Substitutions in a nanobody against acyl carrier protein

A lone tryptophan, with acidic residues nearby, marks the site this nanobody faces on an acyl carrier protein from Gammaproteobacteria. Every structure and outcome here is a model's prediction, untested at the bench.

Target sequence: MNKNEIITNIKEKIIFEDLELSEWGHELSDIKDDTLLLSEEGLALDSVDVLDIFVGIQKEYGIDLGTITKELMEKHCQSPLTLAELVIDKCGVS

Starting nanobody: QVQLVESGGGLVQAGGSLRLSCAASGSTISDYDMGWYRQAPGKQRELVAVITSGGRIKYADSVEGRSTISSDNAKNTVYLQLSSLKPEDTAVYYCNAVTVSLDGPLERLEYWGQGTQVTVSS

Modelled complex:
């Protein structure tokens, strides 16, 4: 799976669909690759949403993120792009 | 942790209005997604409304247009205003608070109040 496919899947499945953002008044088109997930200037998601995103990523891609911590949230849950980079990093073979 | 106490329930006639209150103690409600659920006799508990810590609001279809959830951080209290009440709104209404612990592993924490009875008569 290439990076663009991962970004699209994160935006459409992990974020928009799984968090039910249409019920919160969003459209899928509101989510760009670099849309800020936690900022009020972006989607204003909270820590409950972040936990759901990471659980969703583990389930979707069959990866183990280990202990899901505040540091993981701050480093990787900035945008769909940073989440996709995390997925690629964890799915890569050295 | 947080303790939640609902109040404001009672007997009301169809077409009437009621304001439910959920007073929180032990933590500040602004750190929580706050919700109202209800359970009628013989039914499963169902969502009524949620206000997130960031201020986003969602209503169940069955009460949309007839309910308003709001918060008062100074009083550490969440409200549910119900209007145009129908007999099918009769239920025990529960307050709910959800957050994620940021201290160590991210962990979902969920708390419930004891409930307040709303009875709508024709």
């Amino acid at each position: 799976m290439n990076k663009n496919e991962i970004i699209t899947n994160i935006k459409e499945k992990i974020i928009f669909e799984d968090l039910e953002l249409s019920e919160w008044g969003h459209e899928l088109s509101d989510i760009k690759d670099d849309t800020l997930l936690l900022s009020e200037e972006g989607l204003a998601l909270d820590s409950v949403d972040v936990l759901d995103i990471f659980v969703g990523i583990q389930k979707e891609y069959g990866i183990d993120l280990g202990t899901i911590t505040k540091e993981l949230m701050e480093k990787h849950c900035q945008s769909p792009l940073t989440l996709a980079e995390l997925v690629i990093d964890k799915c890569g073979v050295s | 942790q947080v303790q939640l106490v609902e109040s404001g329930g009672g007997l009301v006639q169809a077409g009437g209005s009621l304001r439910l209150s959920c007073a929180a103690s032990g933590s500040t409600i602004s750190d929580y997604d706050m919700g109202w659920y209800r359970q009628a006799p013989g039914k499963q508990r169902e969502l009524v409304a949620v206000i997130t810590s960031g201020g986003r609001i969602k209503y169940a279809d069955s009460v949309e247009g007839r309910s308003t959830i709001s918060s008062d951080n100074a009083k550490n209290t969440v409200y549910l205003q119900l209007s145009s009440l129908k007999p099918e709104d009769t239920a025990v209404y529960y307050c709910n608070a959800v957050t994620v612990s940021l201290d160590g592993p991210l962990e979902r924490l969920e708390y419930w109040g004891q409930g307040t009875q709303v009875t709508v008569s024709s």

Numbering is sequential along each chain, not by an antibody scheme. At the start, the binder's CDR2 gathers around that tryptophan, Trp24, while CDR3 lies against target Ser47, Val48, Leu51 and the stretch from Thr67 to Lys70. Each variant alters the incumbent, the best binder so far.

What does V98T+L102F do in CDR3, where Val98 grazes target Val48 and Leu102 just reaches target Ser47, Lys70 and Met73?

Prediction: The variant underperforms the starting design in silico. Phe102 rests against those three residues, Thr98 stays marginal, and binder Arg108 gains a salt bridge to target Asp52. These added contacts do not explain the loss.

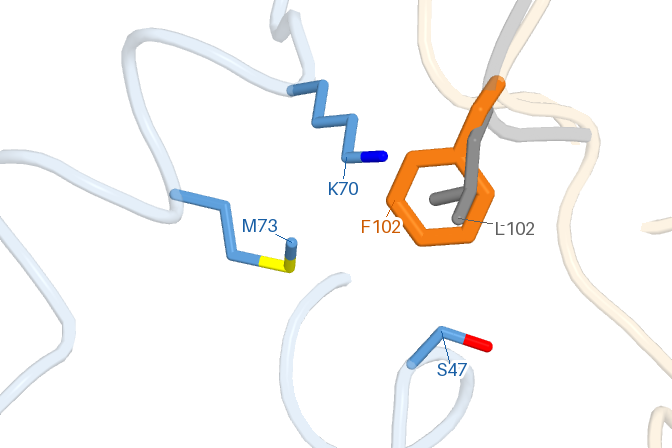
L102F is shown with the old side chain gray, the new one orange, and target Ser47, Lys70 and Met73 blue. Each close-up shows one of several predicted models, with close polar atoms joined by dashes; the text goes by what most predictions agree on, which may be fewer bonds.

How does V100W fare, given that Val100 in CDR3 sits against target Ser47, Val48 and Leu51?

Prediction: Predicted affinity falls steeply, and the model cannot place the binder reliably. The indole is probably too large for the space valine fills.

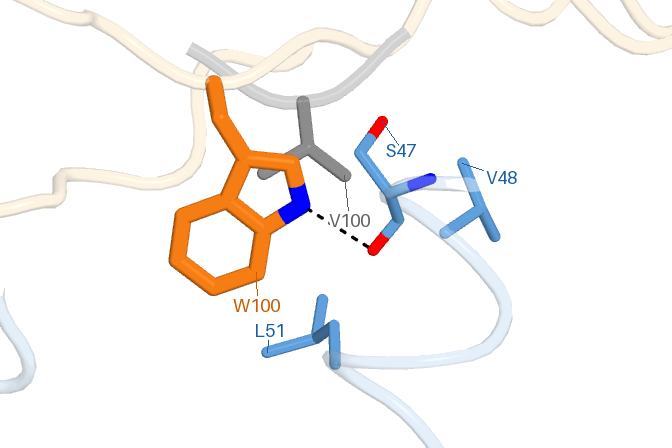
V100W is shown with target Ser47, Val48 and Leu51.

Arg56 in CDR2 touches target Trp24 and pairs with Asp49, while Leu106 in CDR3 lies along target Ile68, Thr69 and Lys70, sharing a backbone hydrogen bond with Ile68. What follows from R56S+L106F?

Prediction: A large predicted loss follows, with no dependable binding geometry. Either removing the charge or adding the ring could be responsible.

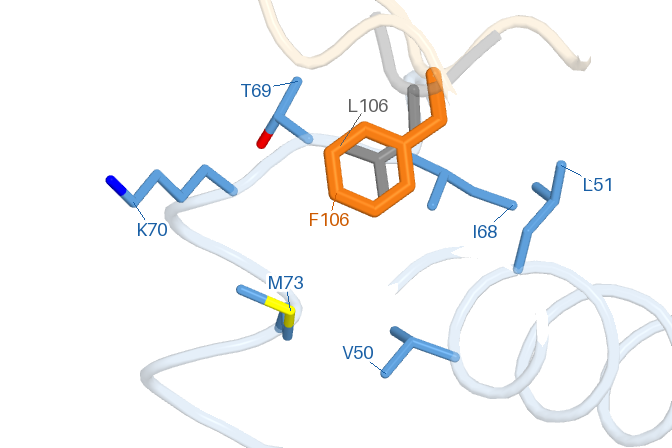
L106F appears with target Leu51, Ile68, Thr69 and Lys70.

What if R56Y alone replaces the arginine that meets target Trp24 and Asp49?

Prediction: The variant is less likely to bind, by the model. Tyr56 contacts target Trp24, His26, Leu43 and Ala44 and hydrogen-bonds to the Leu43 backbone. Broader packing apparently cannot repay the lost salt bridge.

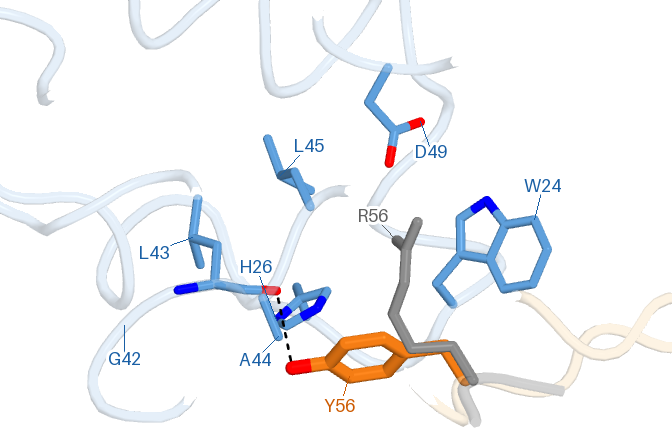
R56Y appears with target Trp24, His26, Leu43, Ala44 and Asp49.

Ser53 in CDR2 hydrogen-bonds to target Asp46, and Gly104 in CDR3 skims target Ile68, Thr69 and Lys70. How does S53N+G104L compare?

Prediction: It underperforms badly in silico, leaving the complex uncertain. The loop may need glycine's flexibility, though the two substitutions cannot be separated.

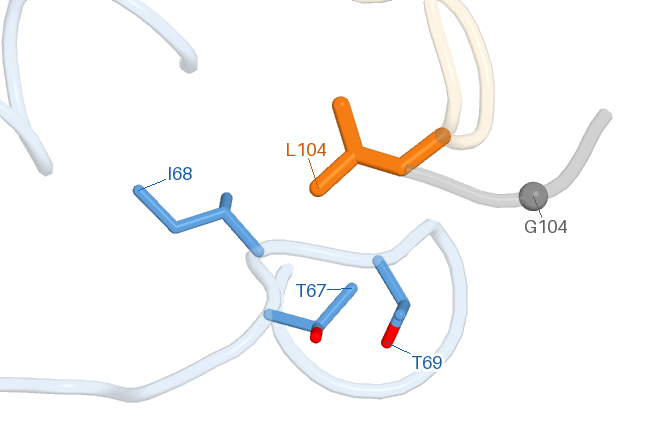
G104L is overlaid on the earlier design's pose beside target Thr67, Ile68 and Thr69.

What comes of T99A+V100L in CDR3, where Thr99 brushes target Val48 and Val100 meets target Ser47, Val48 and Leu51?

Prediction: Predicted affinity decreases sharply, and no convincing arrangement emerges. Together with V100W, this suggests limited room at position 100, although T99A may contribute.

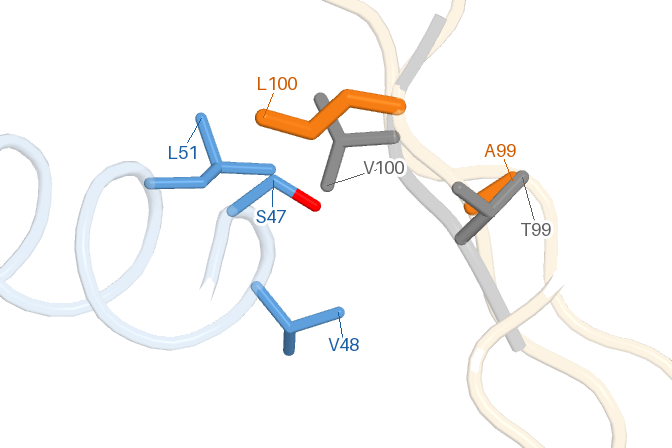
T99A+V100L is shown with target Ser47, Val48 and Leu51.

Binder Leu102 makes only glancing contact with target Ser47, Lys70 and Met73. What does L102Y change?

Prediction: The result is a predicted loss. Tyr102 packs against all three and hydrogen-bonds to Ser47, but binder Ser53 loses its bond to target Asp46. Both variants with a ring here fare worse, perhaps because the bulk shifts how the binder sits.

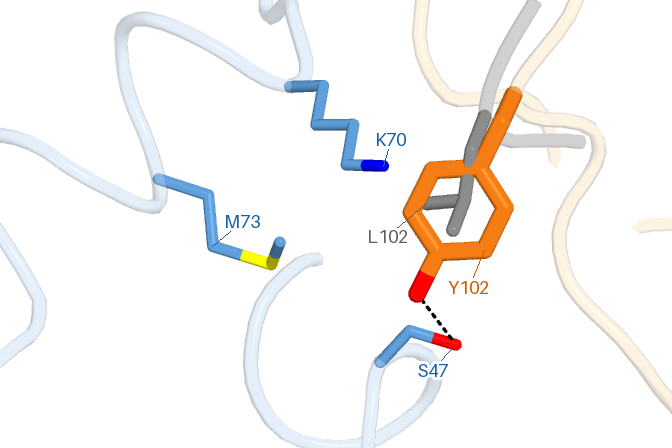
L102Y appears with target Ser47, Lys70 and Met73.

Asp33 in CDR1 lies near target Asp46, another negative charge. What is the effect of D33F?

Prediction: The variant is far less likely to bind, by the model, and its placement is unresolved. A bulky nonpolar ring may suit this acidic patch even less than aspartate does.

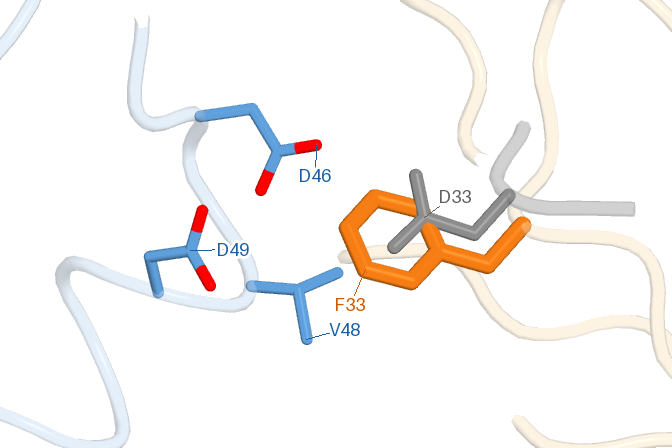
D33F is shown with target Asp46, Val48 and Asp49.

What happens when L106G removes the side chain lying along target Ile68, Thr69 and Lys70?

Prediction: Predicted affinity falls a long way, and the model settles on no trustworthy complex. Glycine may leave the loop too mobile to hold its backbone hydrogen bond with target Ile68.

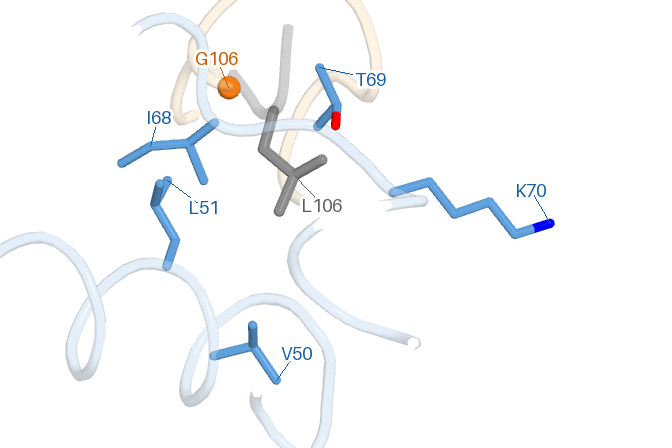
L106G is overlaid on the earlier design's pose beside target Leu51, Ile68, Thr69 and Lys70.

What about D33R, which replaces the binder aspartate beside target Asp46?

Prediction: Predicted affinity rises, and this variant becomes the incumbent. Arg33 forms salt bridges with target Asp46 and Asp49 and leans on Val48. Binder Arg56 also reaches target Ala44, while binder Ser53 gives up its hydrogen bond. Turning repulsion into attraction likely drives the gain.

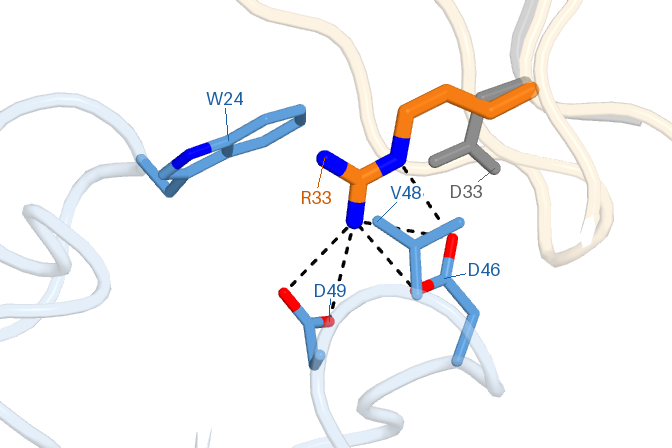
D33R is shown with target Trp24, Asp46, Val48 and Asp49.

Lys58 in CDR2 pairs with target Glu20 and touches Glu23 and Trp24, while binder Leu106 still lines target Ile68 to Lys70. How does K58R+L106A fare?

Prediction: It outperforms the incumbent in silico, and both substitutions carry forward. Arg58 keeps lysine's partners, and Ala106 retains the packing and backbone bond with Ile68 alone. Leucine's wider reach seems dispensable, but the contacts do not explain the gain, and neither substitution can be credited separately.

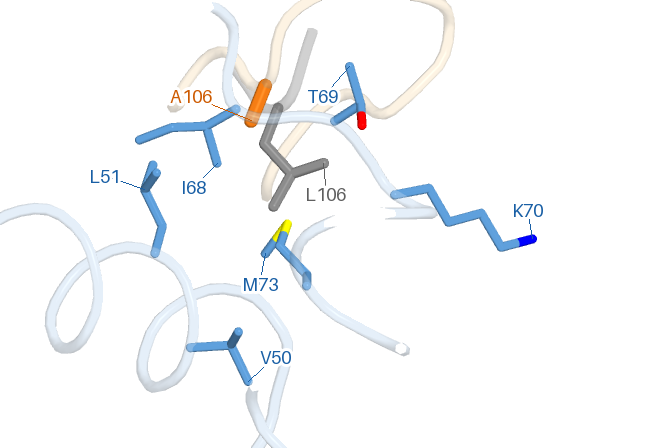
L106A appears with target Leu51, Ile68, Thr69 and Lys70.

What does T52H+S53V do in CDR2, where Thr52 rests on target Trp24 and Asp46, and Ser53 now only grazes Asp46?

Prediction: The predicted loss is large. His52 stays on Trp24 and hydrogen-bonds to Asp46, which Val53 also touches and bonds to through its backbone. Binder Arg56 gains a bond to the backbone of target Leu43. These contacts leave the loss unexplained, though crowding is possible.

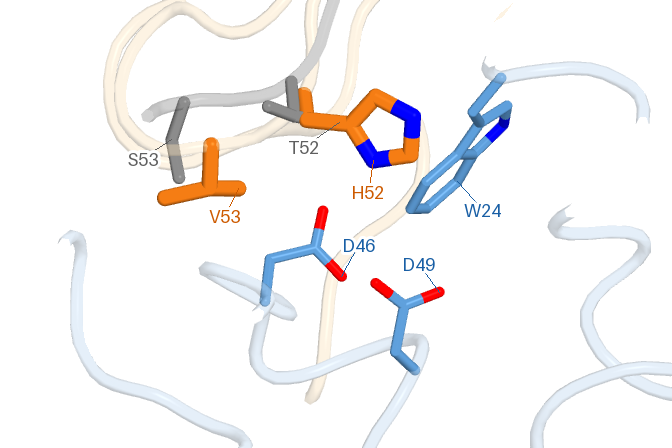
T52H+S53V is shown with target Trp24, Asp46 and Asp49.

What if T52R replaces that same threonine against target Trp24 and Asp46?

Prediction: Predicted affinity decreases. Arg52 keeps both contacts and pairs with target Asp49, but binder Arg56 loses its own salt bridge there. Another arginine seems to compete for a partner already taken.

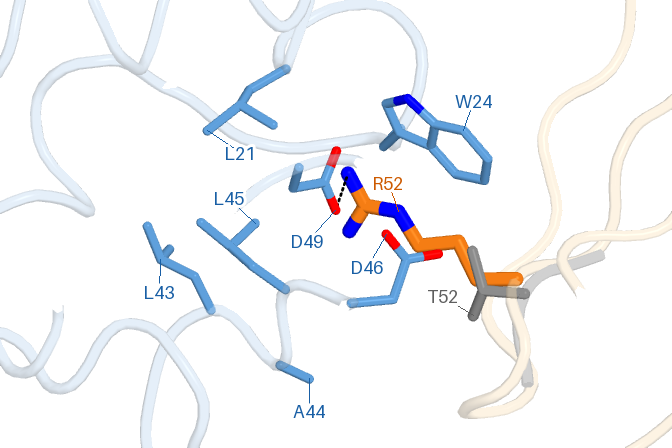
T52R appears with target Trp24, Asp46 and Asp49.

Binder Arg58 forms a salt bridge with target Glu20 and lies against Glu23 and Trp24. What comes of R58F?

Prediction: The variant is much less likely to bind, by the model. Phe58 still meets Glu23 and Trp24 but cannot pair with Glu20, which probably accounts for the loss. Binder Asp61 no longer sits near the like charge of target Glu23, evidently too little compensation.

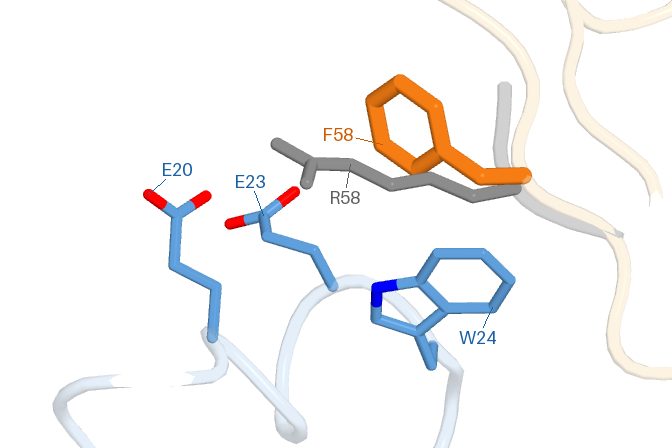
R58F is shown with target Glu20, Glu23 and Trp24.

What does the reversion R33D do, where binder Arg33 pairs with target Asp46 and Asp49 and touches Val48?

Prediction: It underperforms in silico. Asp33 again faces the negative Asp46, and binder Arg56 loses contact with target Ala44. This supports charge pairing as the reason arginine suits position 33.

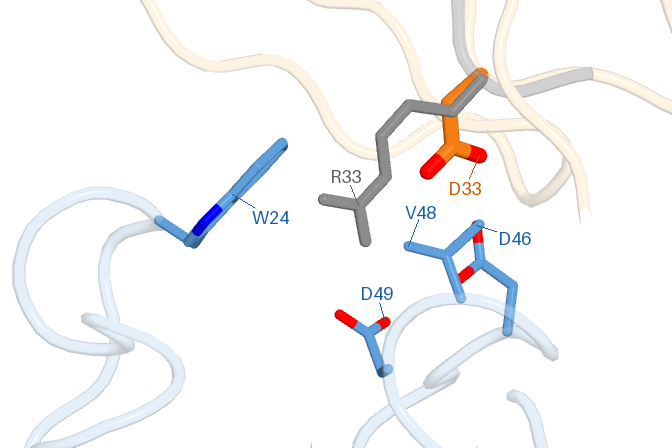
R33D appears with target Trp24, Asp46, Val48 and Asp49.

Pro105 in CDR3 sits against target Thr67. How does P105L compare?

Prediction: Predicted affinity falls. Leu105 touches the same residue, so the contacts offer no explanation. Proline's rigidity may help shape the loop.

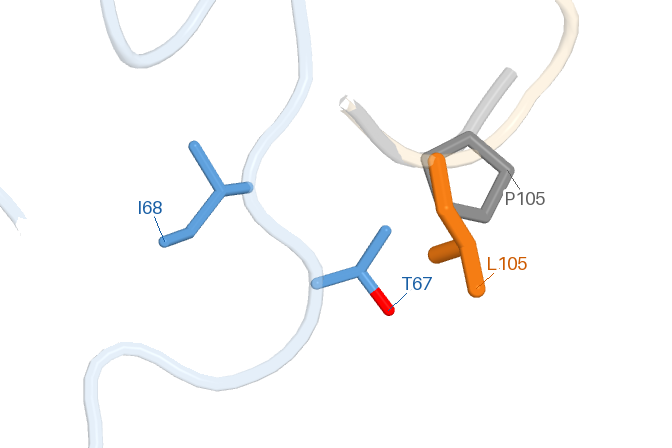
P105L is shown with target Thr67 and Ile68.

What follows when R58I replaces the arginine that meets target Glu20, Glu23 and Trp24?

Prediction: A large predicted loss results. Ile58 retains only the Trp24 contact. As with phenylalanine, a nonpolar side chain appears a poor match for the two glutamates.

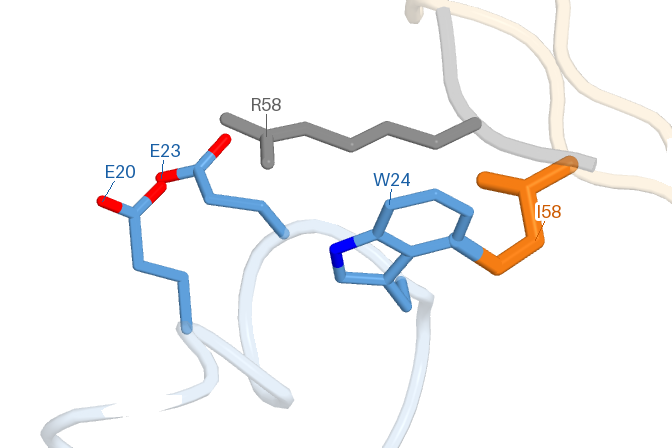
R58I appears with target Glu20, Glu23 and Trp24.

Binder Val98 now rests against target Val48. What is the effect of V98Y?

Prediction: Predicted affinity increases, making this variant the incumbent. Tyr98 stays on Val48, while Val100 gains a backbone hydrogen bond to target Ser47, Leu102 settles against that serine, and Ala106 reaches target Leu51. Binder Arg56 no longer packs against target Ala44. The ring may help by seating CDR3 more closely.

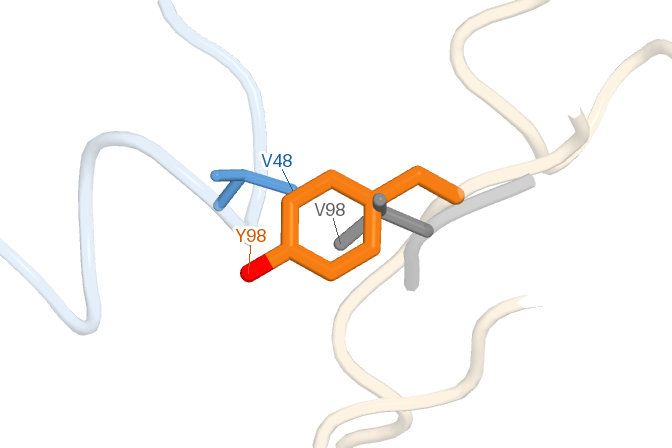
V98Y is shown with target Val48.

The best design overall carries D33R+K58R+V98Y+L106A. It far outperforms the start in silico, and the model is confident of its interface.

Final nanobody: QVQLVESGGGLVQAGGSLRLSCAASGSTISDYRMGWYRQAPGKQRELVAVITSGGRIRYADSVEGRSTISSDNAKNTVYLQLSSLKPEDTAVYYCNAYTVSLDGPAERLEYWGQGTQVTVSS

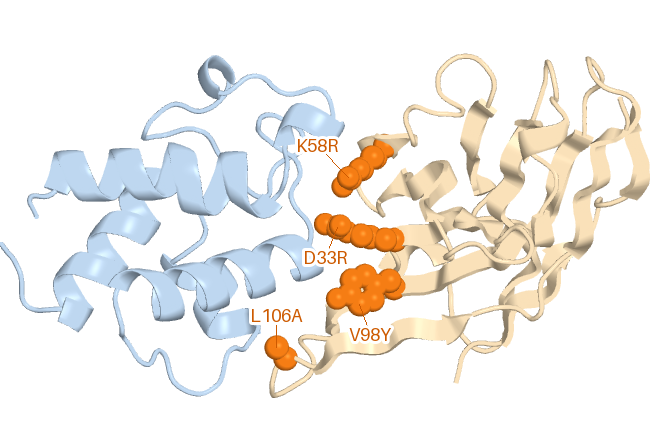
The final complex is shown with the target pale blue, the binder pale orange, and the side chains that differ from the start as orange spheres.

The predictions favor positive charge placed against this target's acidic residues: binder Arg33 facing Asp46 and Asp49, Arg56 facing Asp49, and Arg58 facing Glu20. Binder Arg108 adds a pairing with target Asp52, and binder Val50 and a compact Thr52 join Arg56 and Arg58 around target Trp24. In CDR3 they favor tyrosine at 98 and valine at 100 against target Val48, leucine at 102, proline at 105, and a residue at 106 that holds the backbone bond to target Ile68, for which alanine suffices. They argue against uncharged replacements at 56 or 58, an acid or a nonpolar ring at 33, larger side chains at 52 or 100, aromatic rings at 102, and glycine at 106.